# Designing a nanobody against TsaE

The target is the bacterial tRNA threonylcarbamoyladenosine biosynthesis protein TsaE: MKKVSNSVTSTLKIGRIISRHLQPGDIILLYGALGAGKTVLAKGIAQGLGISKDKVISPTFVLLRVHKGKHPLHHFDFYRLKAPHDILALGYEEYFYSEGITLIEWPERLKFLLPKEFLKIKLSAKAANSRVLEFIARGPAYKRLLGKFNEDLRD

The starting nanobody, numbered sequentially along its chain: EVQLVESGGGLVQPGGSLRLSCAASGVLFNVIIMGWFRQAPGKGREFVATHLNYEGIDRTNYADSVKGRFTISRDNAGNSVYLQMNSLRAEDTAVYYCLFVAGVDDSNPYSYRYWGQGTQVTVSS

Folding the sequences together gives this model.
């Protein structure tokens, strides 16, 4: 599924709509270059969970930030991850496999630790103020989730 | 068709001990993580303990609430994990779930997660 966003406000709105159907244990992978809008989308998701978007800062240097909302939000950023050792030292399994919604920027750094089932969102520039958001579901629960997003994001 | 089977749950008095066991039925490859999670009524699934073995790294992690009371161990022959639970408290009452995470070969970026069906632990006087 592809959607186009022409503004920061539109990307925030997409994030809020996505959050309506998220359940504890859901894993969301955010792909895209620096500046593609991954953190803006994360702010929208957090806002829909009752977390102030102003508290959502990319955890690039600390690898993980946890926010309390309707559900716990585990916000990972693996941009600076140099080896799988860094994530193993973090004890990531405590977050990936327990209650909460897990949101991962730069998930390609996980390699063999990448979960088999997830929702993937790839952000790419279409024009200066325009982004394409591509949604890919892996696993039956995420395919059902994506179907609900399709209905809510239909123009 | 791998199944994880937990055993060793039951009713125990506060301060008592239980030992949980979990065994895989079937063939597993490259098991990286063996662990225990728990879920009390009306609460989410909570981390308890993991044993990690990956590329020469062999370590255990525990939730703060169980450190010094619980010990995770594994069978050297492979596919079994244990949780020794000492000094049990009422707040340890939960369904305990076993987790295995298998690594993938070099050409596959996915990990496989296997959950058990759960075993009830009840700590009550």
């Amino acid at each position: 599924m592809k959607k186009v966003s022409n503004s920061v406000t539109s990307t925030l709105k997409i994030g809020r709509i996505i959050s309506r159907h998220l359940q504890p244990g859901d894993i969301i992978l955010l792909y895209g270059a620096l500046g593609a809008g991954k953190t803006v989308l994360a702010k929208g998701i957090a806002q829909g969970l009752g977390i102030s978007k102003d508290k959502v800062i990319s955890p690039t240097f600390v690898l993980l930030r946890v926010h309390k909302g309707k559900h716990p939000l585990h916000h990972f950023d693996f941009y600076r991850l140099k080896a799988p050792h860094d994530i193993l030292a973090l004890g990531y399994e405590e977050y990936f496999y327990s209650e909460g919604i897990t949101l991962i920027e730069w998930p390609e750094r996980l390699k063999f630790l990448l979960p088999k089932e997830f929702l993937k969102i790839k952000l790419s520039a279409k024009a200066a103020n325009s982004r394409v958001l591509e949604f890919i579901a892996r696993g039956p629960a995420y395919k059902r989730l994506l179907g609900k997003f399709n209905e809510d994001l239909r123009d | 068709e791998v199944q994880l089977v937990e055993s060793g749950g039951g009713l125990v008095q506060p301060g008592g001990s239980l030992r949980l066991s979990c065994a895989a039925s079937g063939v597993l490859f490259n098991v990286i993580i063996m662990g225990w999670f728990r879920q009390a009524p009306g609460k989410g699934r909570e981390f308890v303990a993991t044993h990690l073995n990956y590329e020469g790294i062999d370590r255990t992690n525990y939730a703060d609430s169980v450190k010094g009371r619980f010990t995770i161990s594994r069978d050297n022959a492979g596919n079994s994990v244990y949780l020794q639970m000492n000094s049990l408290r009422a707040e340890d009452t939960a369904v305990y779930y076993c987790l295995f995470v298998a690594g993938v070969d070099d050409s596959n970026p996915y990990s496989y997660r296997y959950w058990g069906q759960g075993t009830q632990v009840t700590v009550s006087s």

All structures and binding changes here are computational predictions, not measurements.

## CDR3 and CDR1 at the target's loops and helices

The first step is S111→M in the binder's CDR3. The serine hydrogen-bonds to the backbone of target L114 through both its own backbone and its side chain. If the binder takes on this swap, its predicted engagement with the target is greatly impaired. The model cannot place the variant reliably. Losing the hydroxyl may matter in this setting, but no contacts are available to confirm it, and the starting sequence remains the working design.

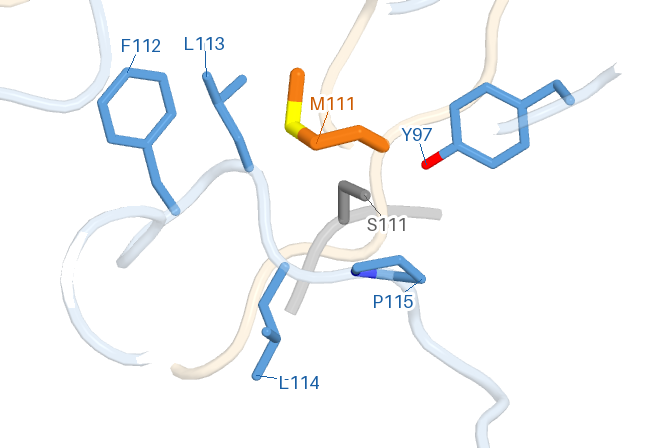
Binder S111→M near target F112, L113 and L114, with the old side chain gray, the new one orange and target residues blue. Each close-up shows one of several predicted models, with close polar atoms joined by dashes; the discussion ignores those that don't recur across predictions.

Next is I33→A in CDR1, where the isoleucine rests against Y92 on a target helix. In simulations of the complex, the variant is predicted to bind less favorably than the working design. Its position on the target is uncertain. Alanine's single methyl group probably cannot reproduce the fit of isoleucine against the tyrosine, so I33 stays.

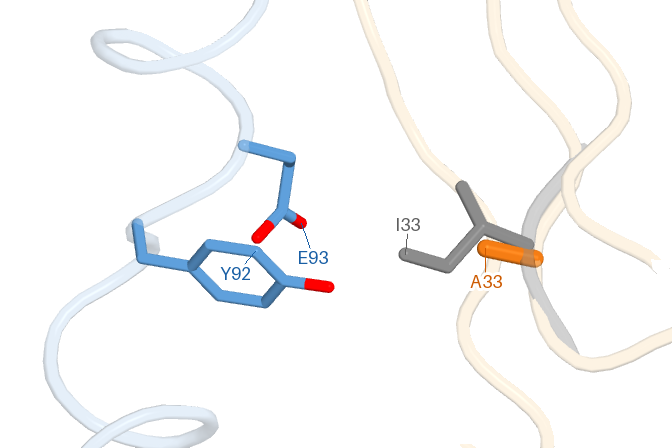
Binder I33→A near target Y92 and E93, laid onto the working design's pose.

The next step pairs P109→F with S111→A in CDR3. The proline only grazes target K111, F112 and L114, while the serine makes its hydrogen bonds to L114. The predicted effect is unfavorable for binding, and no dependable complex emerges. The pair removes both a ring that restrains the loop and a hydroxyl, so the loss cannot be assigned to either. Neither swap is kept.

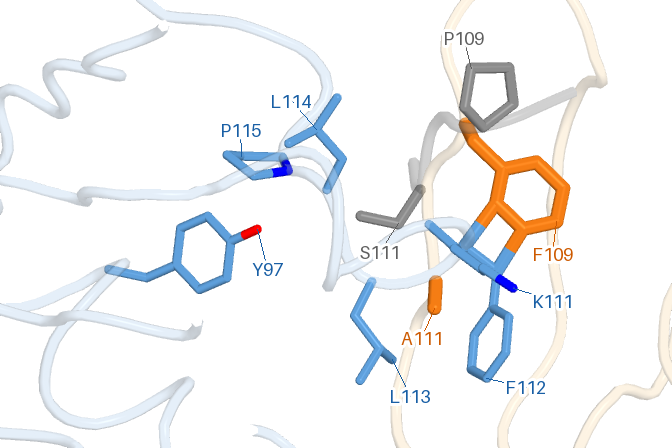
Binder P109→F and S111→A near target K111, F112 and L114.

Y110→E changes a CDR3 tyrosine that lies against target L114, K116 and F118 and hydrogen-bonds to R138. In this binder, the swap is predicted to reduce binding. The model settles on no clear arrangement. Glutamate might seem a natural partner for the lysine and arginine, but it probably cannot replace the ring's broad nonpolar surface. The tyrosine stays.

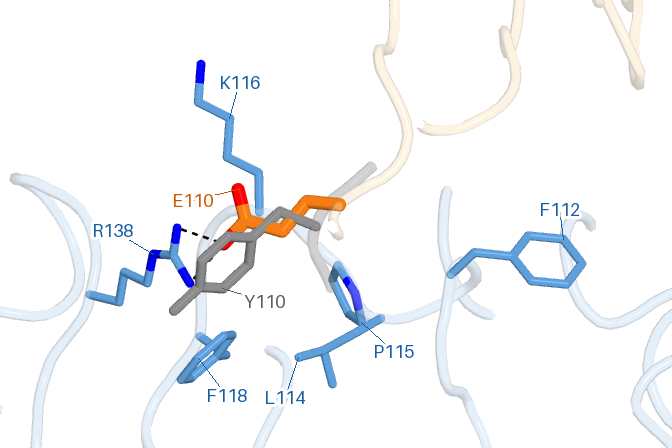
Binder Y110→E near target L114, K116, F118 and R138.

Y110→R puts the opposite charge in place of the same ring and its four contacts. Under this swap, predicted binding is far worse, again without a trustworthy structure. With both charges faring poorly, loss of the aromatic ring is a plausible shared cause. Repulsion from target K116 and R138 may add to the cost of arginine, and Y110 is retained.

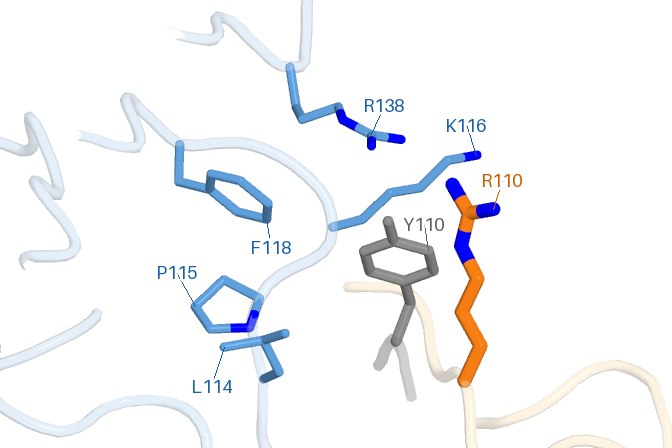
Binder Y110→R near target L114, K116, F118 and R138, laid onto the working design's pose.

## CDR2 and the patch around target Y97

L52→Y and Y54→W come together in CDR2. Both original residues touch target L88, and Y54 also reaches target F112. If the binder takes on the pair, its engagement is expected to be impaired. How the variant would sit is unresolved. Two larger side chains may crowd the space around L88, though this step cannot separate their effects. Both are dropped.

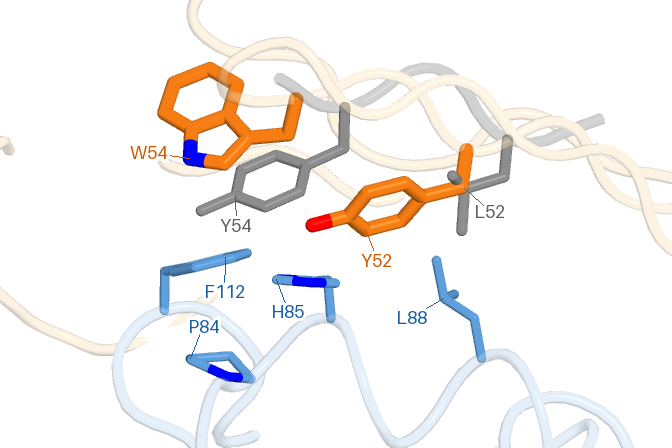
Binder L52→Y and Y54→W near target H85, L88 and F112.

R113→M alters a CDR3 arginine that leans on target Y97. In simulations, this variant is predicted to bind far less favorably than the working design and finds no convincing position. Methionine keeps a long, flexible chain but lacks the flat, charged guanidinium group, which can interact well with aromatic rings. That group may be what matters here, so the arginine stays.

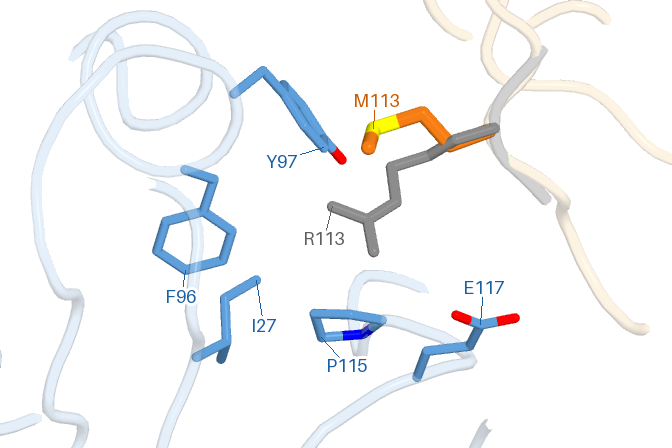
Binder R113→M near target F96, Y97 and E117, laid onto the working design's pose.

I57→P replaces the CDR2 residue that contacts target H85. The computed effect is strongly unfavorable for binding, and the complex is poorly defined. Proline restricts the backbone and removes its amide hydrogen, so it may distort CDR2 as well as change the contact with the histidine. I57 is kept.

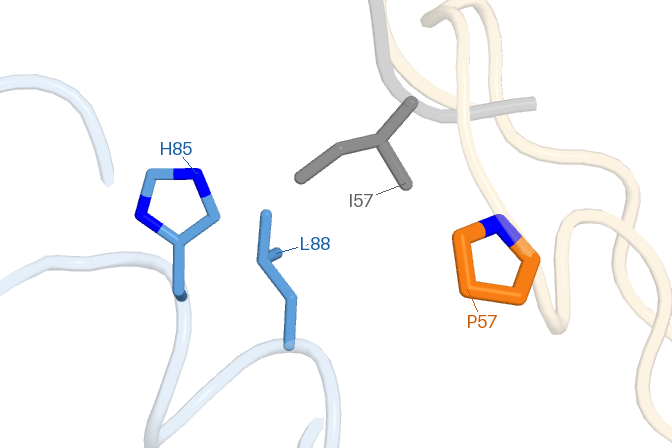
Binder I57→P near target H85 and L88, laid onto the working design's pose.

At the base of CDR3, L99→H changes another residue that presses on target Y97. In this binder, the swap reduces predicted binding. No reliable structure shows where the histidine goes. Its polar ring probably suits the tyrosine's surface less well than an aliphatic side chain, and the leucine remains.

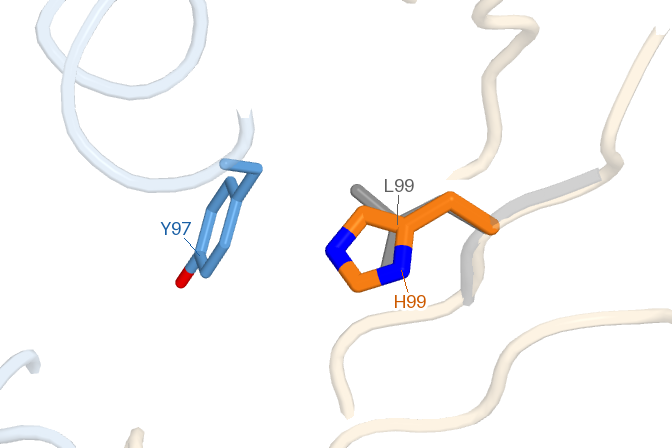
Binder L99→H near target Y97, laid onto the working design's pose.

Y54→W now comes alone, replacing the tyrosine that spans target L88 and F112. Under this swap, predicted binding is probably worse, though the result is less certain. The variant's placement is also in doubt. The larger indole may fit poorly between those residues, which would agree with the earlier pair without establishing anything about L52→Y. The swap is not adopted.

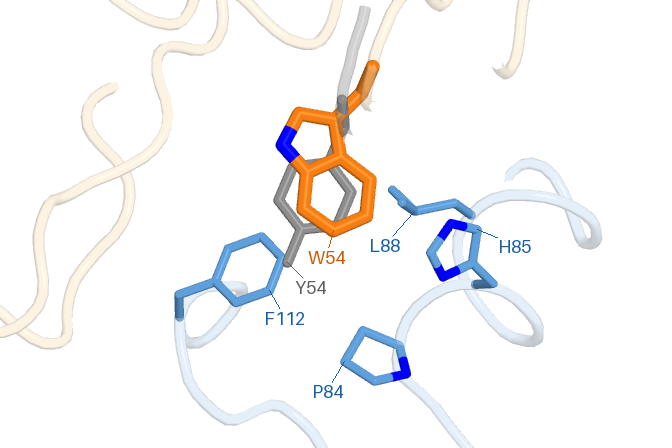
Binder Y54→W near target H85, L88 and F112.

T50→Q in CDR2 is combined with Y110→G in CDR3. The threonine touches and hydrogen-bonds to target E93, and the tyrosine contacts target L114, K116, F118 and R138. If the binder takes on both, its predicted engagement is impaired, with no well-supported complex. Losing the ring fits the other results at position 110, but the longer glutamine could also upset the bond to E93. The working design is still the starting sequence.

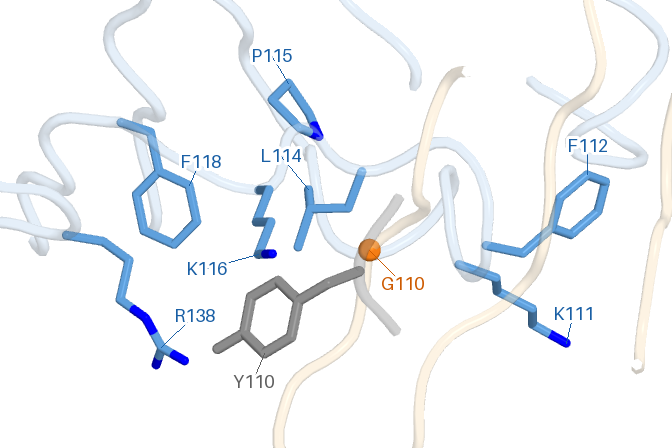
Binder Y110→G near target L114, K116, F118 and R138.

## CDR1 and CDR3 around target residues 112 to 116

F29→S changes a CDR1 residue that has no consistent contact with the target. In simulations, the variant is predicted to bind more favorably than the working design. The serine makes no lasting contact either, but binder I32 now reaches target L88, and binder S111 touches target L113 and hydrogen-bonds to its backbone. The effect appears indirect, perhaps through the way the loops settle without the bulky phenylalanine. This variant becomes the working design.

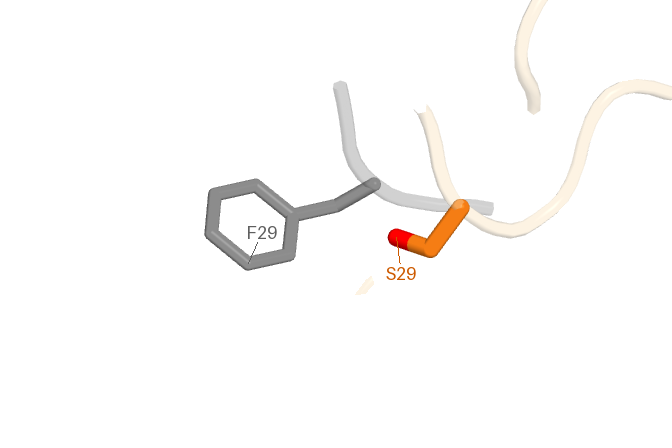
Binder F29→S, with no target residue close enough to be drawn.

On this background, S111→M is paired with Y112→E. Binder S111 now makes backbone hydrogen bonds with target F112 and L114 in addition to its contacts with L113, while binder Y112 lies against target K116. The predicted effect is favorable for binding, and both swaps are carried forward.

Binder M111 keeps the backbone bond to target L114 and nestles against F112 and L113, and binder E112 forms a salt bridge with target K116. Elsewhere, the backbone of binder E55 gains a hydrogen bond to target H85, while I32 loses touch with L88. A nonpolar chain beside nonpolar residues and an acid beside a lysine both make chemical sense. Yet S111→M alone was predicted to be very costly in the starting sequence. Its effect may depend on S29 or E112, or the glutamate may outweigh a continuing cost, so the credit belongs to the pair.

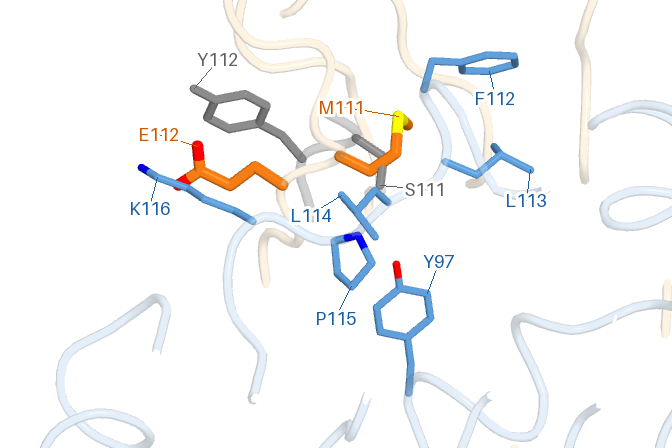
Binder S111→M and Y112→E near target F112, L113, L114 and K116.

## Contacts with target Y92, E93, Y97 and F112

L99→I exchanges the binder's leucine on target Y97 for its isomer. In this binder, the swap leaves predicted binding about the same. Isoleucine contacts Y97 just as leucine does. Taken with the histidine result, this suggests that the position needs aliphatic character more than one exact shape. The working design keeps L99.

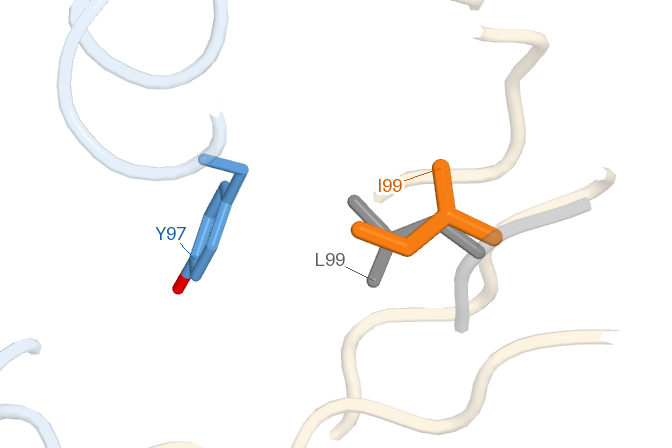
Binder L99→I near target Y97.

The next step joins T50→A with E112→W. Binder T50 hydrogen-bonds to target E93, and binder E112 holds the salt bridge with target K116. Under these swaps, predicted binding is far worse. Alanine still touches E93 and tryptophan lies against K116, but both polar interactions are gone. Binder I32 also loses target F112, I33 loses E93, and E55 loses its bond to H85. Simple contact seems a poor substitute for pairing with these charged residues, though the two swaps cannot be weighed separately. Neither is kept.

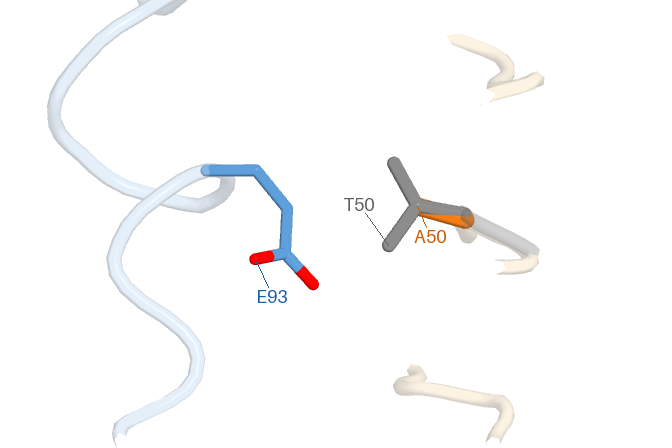
Binder T50→A near target E93.

I33→L is another exchange of isomers, this time at a CDR1 residue that touches both target Y92 and E93. If the binder takes it on, its engagement is expected to be greatly impaired. Leucine keeps E93 but loses Y92. The contacts of binder I32 with target F112, Y54 with L88, and E55 with H85 also disappear. Since alanine fared poorly too, the site probably needs both the size of isoleucine and its branch close to the backbone. I33 stays.

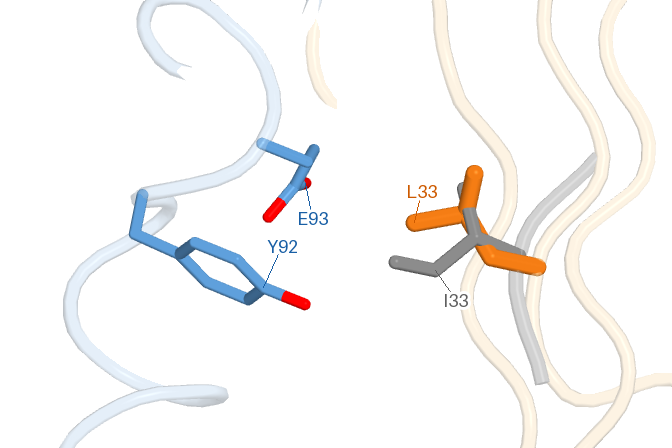
Binder I33→L near target Y92 and E93.

G103→A adds a methyl group at a CDR3 position with no regular target contact. In simulations, the variant is predicted to bind more favorably than the working design. The alanine touches target F112, joining the nonpolar residues around that ring. It probably fills a small gap and may also steady the loop, since alanine is less flexible than glycine. The swap is kept.

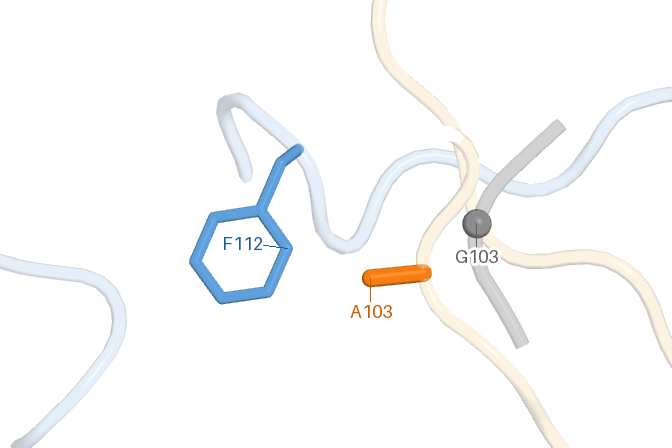
Binder G103→A near target F112.

## What TsaE asks of a binder

The best design carries F29→S, G103→A, S111→M and Y112→E. It is predicted to bind far better than the starting nanobody, and its interface is modelled with confidence.

Its sequence is: EVQLVESGGGLVQPGGSLRLSCAASGVLSNVIIMGWFRQAPGKGREFVATHLNYEGIDRTNYADSVKGRFTISRDNAGNSVYLQMNSLRAEDTAVYYCLFVAAVDDSNPYMERYWGQGTQVTVSS

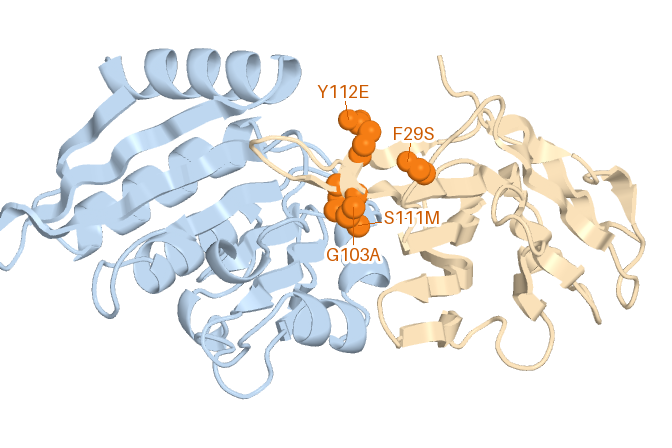
The whole final complex, with the target pale blue, the binder pale orange and side chains that differ from the start as orange spheres.

The predictions favor close nonpolar packing around target L88 and F112. Binder I32 and Y54 touch both, L52 covers L88, and A103, P109 and M111 gather around F112. Target Y92 appears to need isoleucine at binder position 33. Target Y97 is met by binder F37, V101, R113 and an aliphatic residue at position 99, where leucine and isoleucine serve about equally.

The favored design also gives the target's charges polar partners. Binder T50 hydrogen-bonds to target E93, R59 forms a salt bridge with it, and E112 pairs with target K116. Backbone hydrogen bonds link binder M111 to target F112 and L114, and binder R45 to target E99. Tyrosine remains the preferred residue at binder position 110, although it now contacts only K116, and serine is favored over phenylalanine at position 29.

The predictions argue against alanine or leucine at binder position 33, proline at 57, histidine at 99, a charge at 110, methionine at 113 and probably tryptophan at 54. They also disfavor giving up the polar groups at 50 and 112 together. Methionine at 111 is supported only in the company of S29 and E112.